# Nanobody mutations at the surface of a DUF5615 protein

The target is a DUF5615 domain-containing protein from Halobacteria, and the sequence used may be just one domain of it. The binder is a nanobody.

Target: MRILCDQNVPAKYVAAFRDADGVTVATVEDELEHDTADAEIAAHAERNQWVVFTNDEDFFVAGGNHGLLLFDQIEDPQPGDIVQAAQQINEVYANPSEIVESIPGNWV

Starting nanobody: QVQLVETGGGSVQAGDSLTLSCAASERIDSFRVMGWYRQVPGKEREPVAALRWRDDRTNYADSVEGRFTISRDNAKNTMYLRMSSLKPEDTAVYYCAALVRTDEHSLKGYWGQGTQVTVSS

Modelled complex:
Amino acid sequence: MRILCDQNVPAKYVAAFRDADGVTVATVEDELEHDTADAEIAAHAERNQWVVFTNDEDFFVAGGNHGLLLFDQIEDPQPGDIVQAAQQINEVYANPSEIVESIPGNWV
Amino acid sequence: QVQLVETGGGSVQAGDSLTLSCAASERIDSFRVMGWYRQVPGKEREPVAALRWRDDRTNYADSVEGRFTISRDNAKNTMYLRMSSLKPEDTAVYYCAALVRTDEHSLKGYWGQGTQVTVSS
């Protein structure tokens, strides 16, 4: 699973994805300009087969052709639960571009 | 499980108006974001309009701003896209979509089957 972390994703989640088996992770800062608009990030994710990981539901509006994993920053979920949920979702979805799920949700 | 069903598509002339409806099988008060997307064959699906449930904030693609209006009717469990001043380039399959709270901790996205809109010169 190829995961693109939005600019506002805490470093602990990026680090947990980097340590995870079967996950390729990048950040928007690694791939694009710091102030890149959500619509351009969505287009980049589509072209490069990224599933976007973000706390911003507005990515649902901006996209439609890339996978989307949402987390709730107020709940401050454990990084291990985020990774486990993403891995379980990857086992269920044949096409990553169709993923629209919150994590950890009820996956853990 | 949420089902979204679009109706109201059809063939019209340039300059005409058309209203699309999206009926939901679940109460739409659990929705977080609702939207309309369109796809021309051989091209990628693009966003058209969105409505945020929390504050009723709307977003529109530049190509439709001022001509299209997204709205909802909670009593009828239905979302709408009112399209006016239609142009041939508005010809596409239109999909409704929703980001829905499925339980206390989970959100999931759902898509309708699409409805064809054809605008002739």
């Amino acid at each position: 699973m190829r995961i693109l972390c939005d600019q506002n994703v805490p470093a602990k989640y990026v680090a947990a994805f980097r340590d995870a088996d079967g996950v390729t992770v990048a950040t928007v800062e690694d791939e694009l300009e710091h102030d890149t608009a959500d619509a351009e990030i969505a287009a980049h994710a589509e072209r490069n087969q990224w599933v976007v990981f973000t706390n911003d539901e507005d990515f649902f509006v901006a996209g439609g052709n890339h996978g989307l994993l949402l987390f709730d920053q107020i709940e401050d979920p454990q990084p291990g639960d985020i990774v486990q949920a993403a891995q379980q979702i990857n086992e269920v979805y044949a096409n990553p571009s169709e993923i629209v799920e919150s994590i950890p949700g009820n996956w853990v | 499980q949420v089902q979204l069903v679009e109706t109201g598509g059809g063939s019209v002339q340039a300059g005409d108006s058309l209203t699309l409806s999206c009926a939901a099988s679940e109460r739409i008060d659990s929705f977080r974001v609702m939207g309309w997307y369109r796809q021309v064959p051989g091209k990628e699906r693009e966003p058209v309009a969105a409505l945020r449930w929390r504050d009723d904030r709307t977003n529109y693609a530049d190509s439709v701003e001022g001509r299209f209006t997204i709205s909802r009717d909670n009593a009828k469990n239905t979302m709408y896209l009112r399209m006016s001043s239609l142009k041939p380039e508005d010809t596409a399959v239109y999909y409704c979509a929703a980001l829905v709270r499925t339980d206390e901790h989970s959100l999931k996205g759902y898509w309708g089957q699409g409805t064809q809109v054809t605008v002739s010169s």

The target site includes helical residues Glu57, Asp58, Phe60 and Val61, strand residues Leu70 and Val100 to Ser102, and loops around Gly64 and Asn106. Numbering runs sequentially along each chain, without an antibody scheme.

All structures and binding outcomes here are computed, not measured. Each step mutates the current lead, the best design so far, and is compared with it.

## Step 1: L99G

The nanobody's Leu99, in CDR3, rests against target Glu57, Phe60 and Leu70. Replacing it with glycine is predicted to weaken binding greatly, and no reliable complex emerges. Removing the side chain probably leaves a hydrophobic patch uncovered.

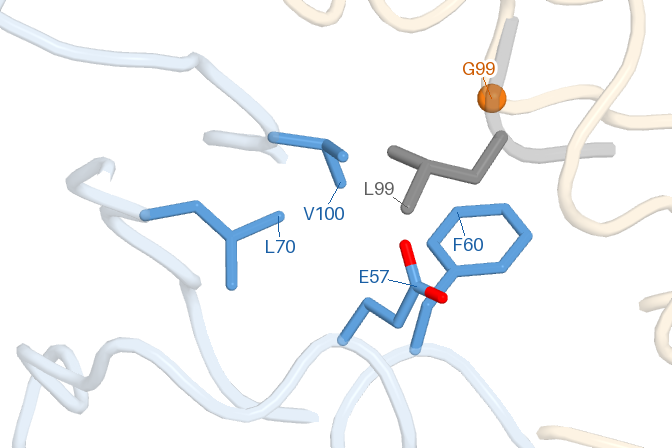
L99G near target Glu57, Phe60 and Leu70, with the old side chain gray, the new residue orange and target residues blue. The close-ups each come from a single predicted structure, whose polar contacts are dashed; only those that persist from model to model count as bonds in the text.

## Step 2: V33I and S106N

Val33 in CDR1 touches target Phe60, while Ser106 in CDR3 hydrogen-bonds to the backbone of the target's Asn106. The calculation favors this pair, which becomes the current lead. Ile33 also reaches target Glu57 and Val61, and the nanobody's new Asn106 keeps the hydrogen bond while adding packing against the same partner. Both larger side chains may fill spare room, but their contributions cannot be separated.

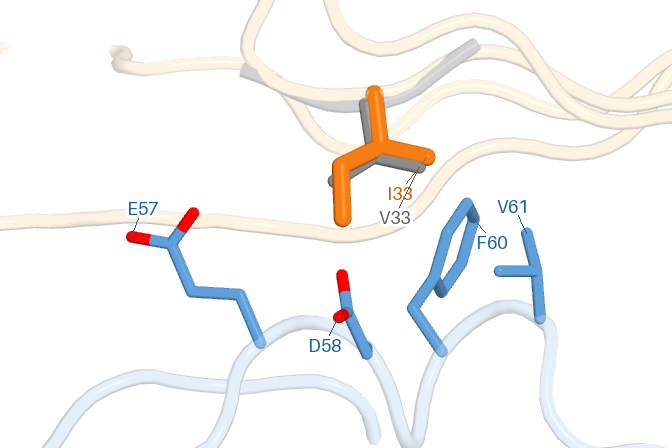
V33I beside target Glu57, Phe60 and Val61.

## Step 3: L99W

Tryptophan replaces the leucine that contacts target Glu57, Phe60 and Leu70. By the model, the variant is far less likely to bind, and its placement is uncertain. The rigid indole is probably too bulky for this space.

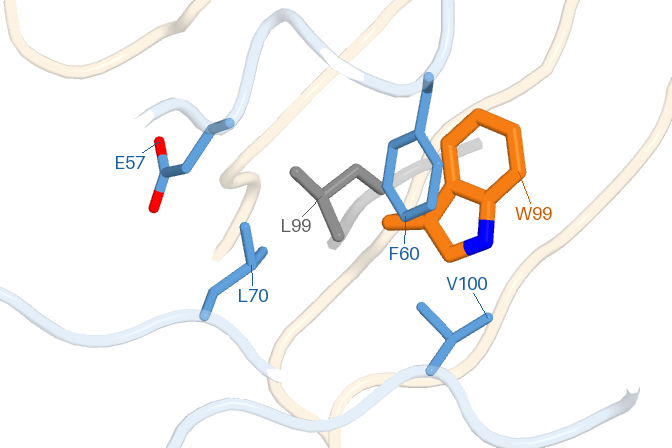
L99W with target Glu57, Phe60 and Leu70.

## Step 4: G109P

Gly109 in CDR3 forms a main-chain hydrogen bond with the backbone of target Val100. Proline here is strongly disfavored by the calculation, which finds no dependable binding mode. Proline lacks an amide hydrogen and restricts the backbone, and either property could spoil the pairing.

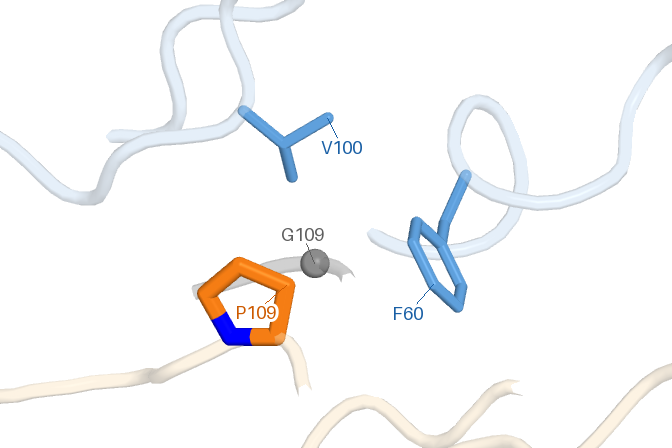
G109P near target Phe60 and Val100.

## Step 5: R57N and L99W

The nanobody's Arg57, in CDR2, forms a salt bridge with target Asp58, and Leu99 lies against target Glu57, Phe60 and Leu70. The double mutant is far inferior by the score and cannot be placed with confidence. L99W did as much alone, so we learn little about R57N.

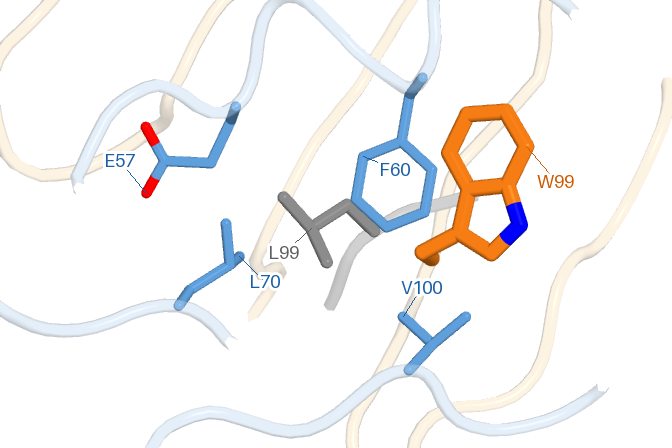
L99W among target Glu57, Phe60, Leu70 and Val100.

## Step 6: H105R

His105 in CDR3 lies against target Gly105, and its backbone hydrogen-bonds to target Ser102. Arginine is predicted to strengthen binding and is carried forward. It hydrogen-bonds to the target's Asn106 and to the backbone of target Gly105, packing against both. Its length and multiple donor groups seem to suit this polar loop.

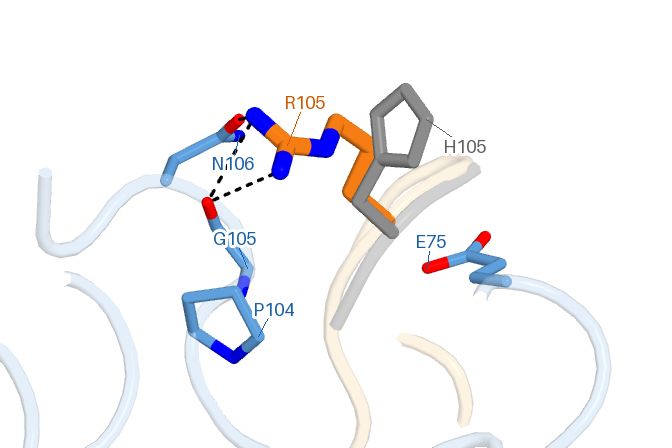
H105R beside target Pro104, Gly105 and Asn106.

## Step 7: I33F and L107F

Ile33 now contacts target Glu57 and Phe60. Leu107, in CDR3, sits against target Ser102 and hydrogen-bonds to it through the main chain. With both phenylalanines the nanobody is much less likely to bind, by the model, and no convincing complex forms. Either ring, or both, may crowd the interface.

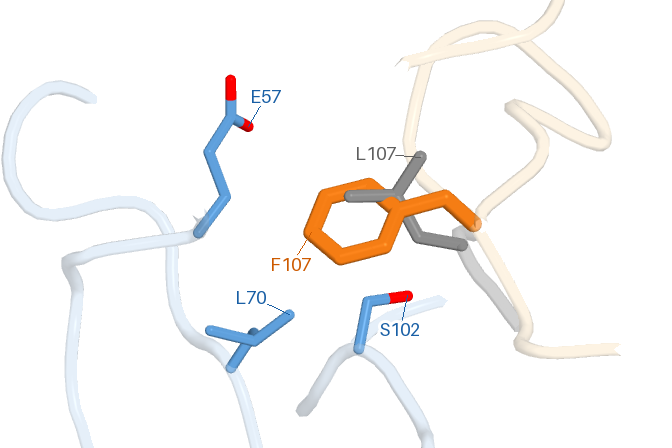
L107F near target Glu57, Leu70 and Ser102.

## Step 8: R52K

Arg52 in CDR2 makes a salt bridge with target Asp58. Lysine leaves predicted binding about the same, so the current lead keeps arginine. Lys52 preserves the bridge, suggesting that either positive side chain serves.

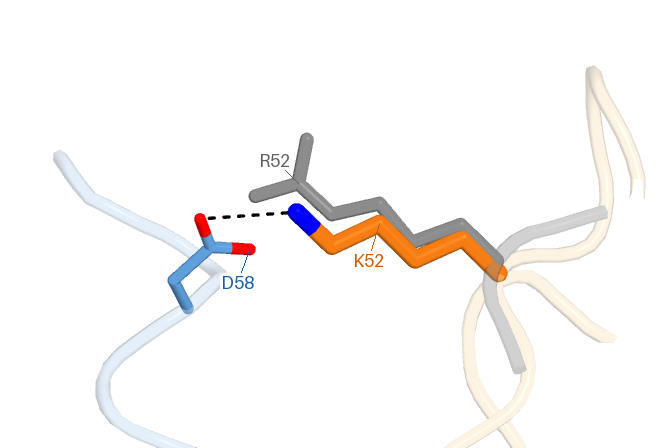
R52K opposite target Asp58.

## Step 9: L99I and R105A

Leu99 touches target Glu57, Phe60 and Leu70, while Arg105 hydrogen-bonds to target Gly105 and Asn106. The calculation heavily disfavors the combination and yields no trustworthy structure. Alanine cannot make arginine's side-chain bonds, and isoleucine branches differently from leucine, but this step cannot divide the loss between them.

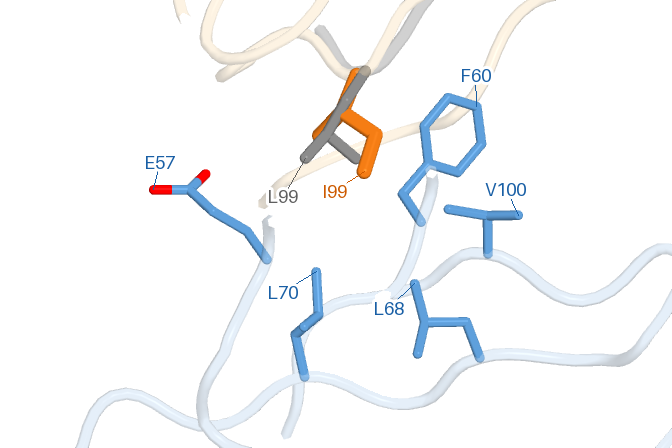
L99I with target Glu57, Phe60 and Leu70.

## Step 10: R105N and L107V

Arg105 engages the target's Gly105 and Asn106, and Leu107 both touches and hydrogen-bonds to target Ser102. By the score, the variant is inferior. Asn105 retains only packing against target Gly105, while Val107 keeps the backbone bonds but loses the packing. A hydrogen bond between the two chains' Asn106 residues also disappears. Both replacements may be too short.

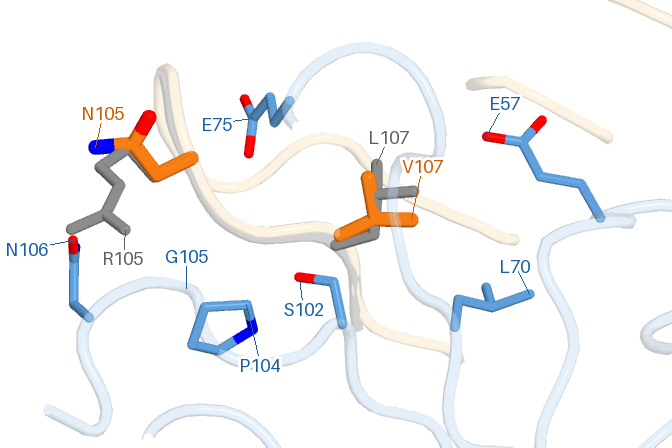
R105N and L107V near target Ser102, Gly105 and Asn106.

## Step 11: R32E

Arg32 in CDR1 forms a salt bridge with target Glu57. Reversing its charge is predicted to weaken binding. Glu32 sits close to that same carboxylate, so repulsion probably replaces attraction.

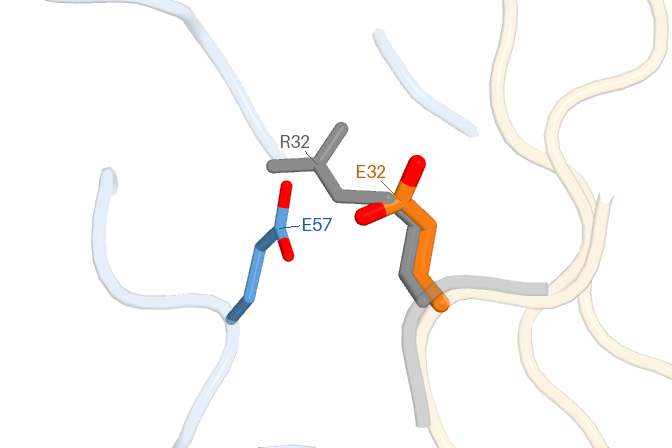
R32E opposite target Glu57.

## Step 12: N106D and K108E

The nanobody's Asn106 touches target Gly105 and hydrogen-bonds to target Asn106. Lys108, also in CDR3, forms a salt bridge with target Glu101. The model rates this mutant far less likely to bind and settles on no clear arrangement. Glu108 could repel target Glu101, and aspartate lacks asparagine's side-chain donor, though neither mutation is tested alone.

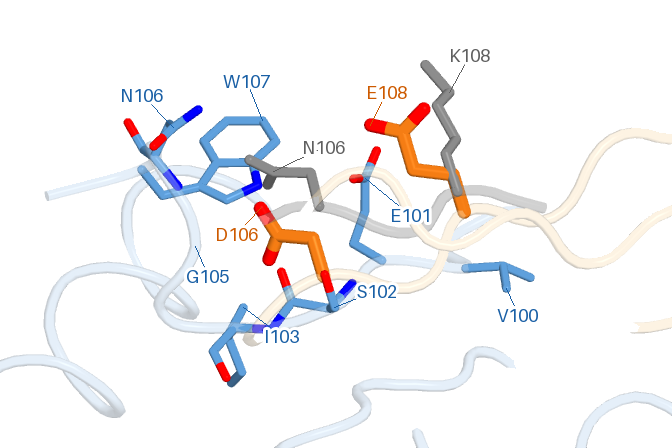
N106D and K108E, overlaid on the earlier design's pose, near target Glu101, Gly105 and Asn106.

## Step 13: L99I

Isoleucine alone now replaces the leucine lying against target Glu57, Phe60 and Leu70. The result is far inferior by the score. Ile99 still touches target Phe60 and gains Val100, but loses Glu57 and Leu70, and framework contacts shift too. Since the two side chains are isomers, this position apparently selects for shape as well as size and hydrophobicity.

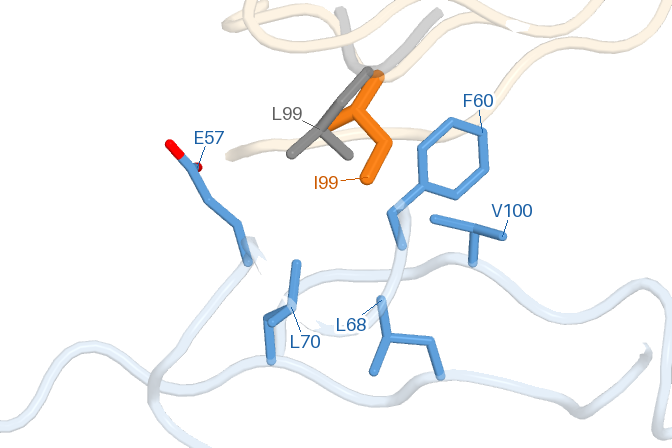
L99I among target Glu57, Phe60, Leu70 and Val100.

## Step 14: W53L

Trp53 in CDR2 makes no lasting contact with the target. Leucine is favored by the calculation and joins the current lead. Leu53 has no stable contact either. Elsewhere, Ile33 regains target Val61, and framework Tyr37 and Arg45 trade contacts around target Val61, Gly64 and Asn65. These exchanges do not clearly explain the gain, which may be indirect.

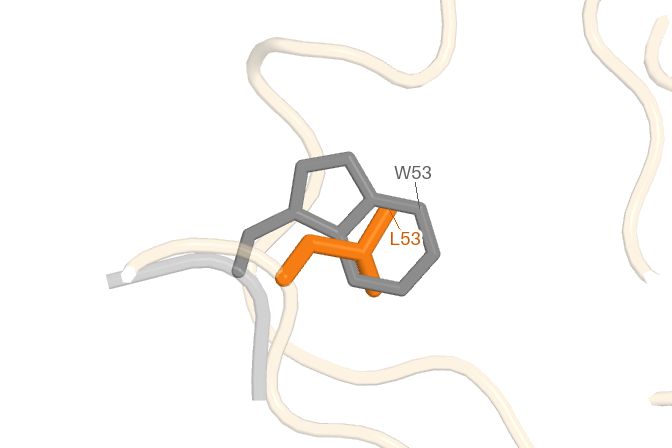
W53L, with no target residue close enough to be drawn.

## Step 15: L107A

In the current lead, Leu107 packs against target Glu57 and Ser102 and makes backbone hydrogen bonds to Ser102. Alanine makes the nanobody less likely to bind, by the model. Those bonds survive, but the packing goes, as do hydrogen bonds from the nanobody's residues 105, 106 and 108. The leucine side chain may help seat this whole stretch of CDR3.

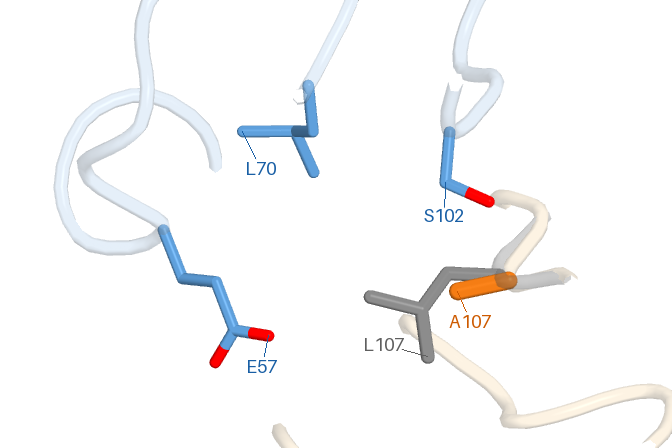
L107A near target Glu57, Leu70 and Ser102.

## Step 16: R32F and A98L

Arg32 pairs with target Glu57, while Ala98 in CDR3 only grazes target Phe60. Together the mutations are predicted to weaken binding sharply, leaving no credible complex. Phenylalanine cannot form the salt bridge and leucine may crowd its neighbors, but their separate effects are unknown.

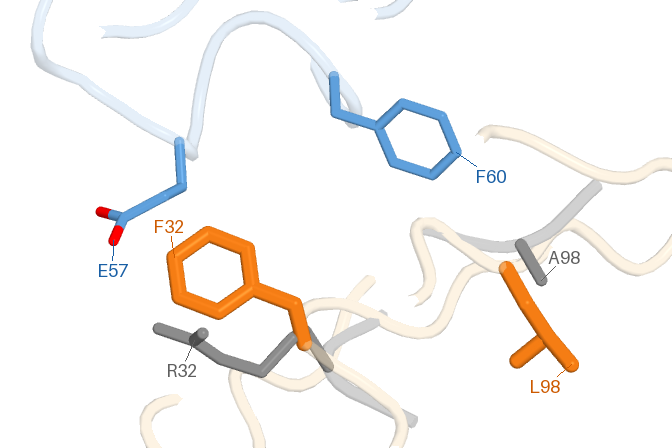
R32F and A98L near target Glu57 and Phe60.

## Step 17: L107V

Valine alone replaces the leucine that touches target Glu57 and Ser102. The calculation disfavors it. Like alanine, Val107 keeps the backbone bonds but loses both packing contacts, probably for lack of reach. This mutation could therefore explain at least part of the loss in step 10.

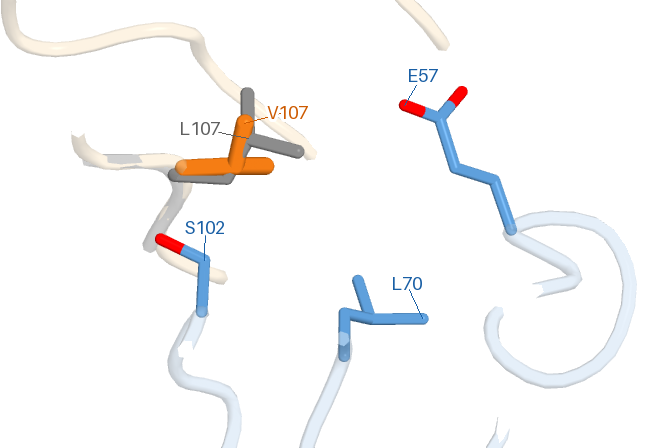
L107V beside target Glu57, Leu70 and Ser102.

## Step 18: L99K and K108Y

Leu99 contacts target Glu57, Phe60 and Leu70. Lys108 forms a salt bridge with target Glu101 and a hydrogen bond with target Tyr93. This pair is greatly inferior by the score, and its position on the target is unresolved. Lys99 would bring charge into a largely hydrophobic patch, and Tyr108 would give up the salt bridge. Either could be responsible.

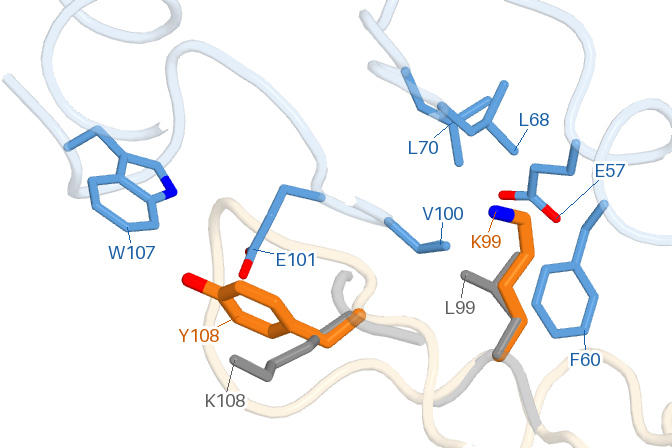
L99K and K108Y, overlaid on the earlier design's pose, near target Phe60, Leu70 and Glu101.

## What the target wants

The best design comes from step 14 and carries V33I, W53L, H105R and S106N. Its modelled interface is confident, and it is predicted to bind far better than the starting nanobody.

Final nanobody: QVQLVETGGGSVQAGDSLTLSCAASERIDSFRIMGWYRQVPGKEREPVAALRLRDDRTNYADSVEGRFTISRDNAKNTMYLRMSSLKPEDTAVYYCAALVRTDERNLKGYWGQGTQVTVSS

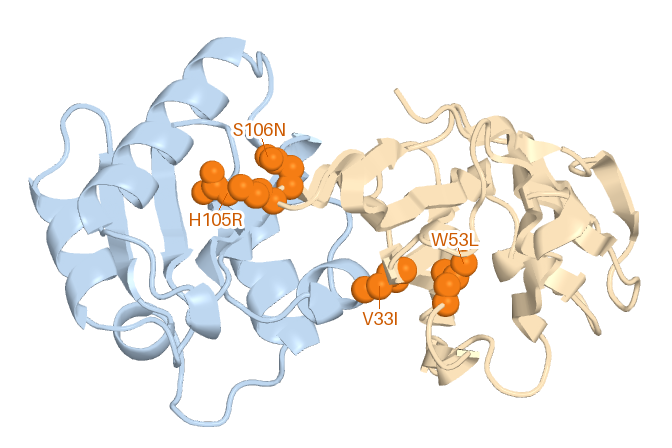
The final complex, with the target pale blue, the nanobody pale orange and side chains that differ from the start as orange spheres.

The predictions favor aliphatic side chains of the proper shape around target Phe60, Glu57 and Leu70. Nanobody position 99 is especially demanding, with leucine preferred to every replacement tried, even isoleucine. Leucine also suits position 107, where shorter residues lose packing. Ile33 covers target Phe60 and Val61, though its benefit appears only together with S106N.

Along the target's strand, the predictions favor keeping the backbone bonds from Gly109 to target Val100 and from Leu107 to target Ser102. The target's Gly105–Asn106 loop suits a long hydrogen-bond donor, Arg105, with the nanobody's Asn106 alongside. Acidic residues are met by positive ones: Arg32 for target Glu57, arginine or lysine at 52 for target Asp58, and, on less direct evidence, Lys108 for target Glu101. Leu53 is favored without steadily touching the target.

The calculations argue against changing the size or branching of Leu99, shortening Leu107, putting proline at 109, and facing the target's carboxylates with acidic side chains.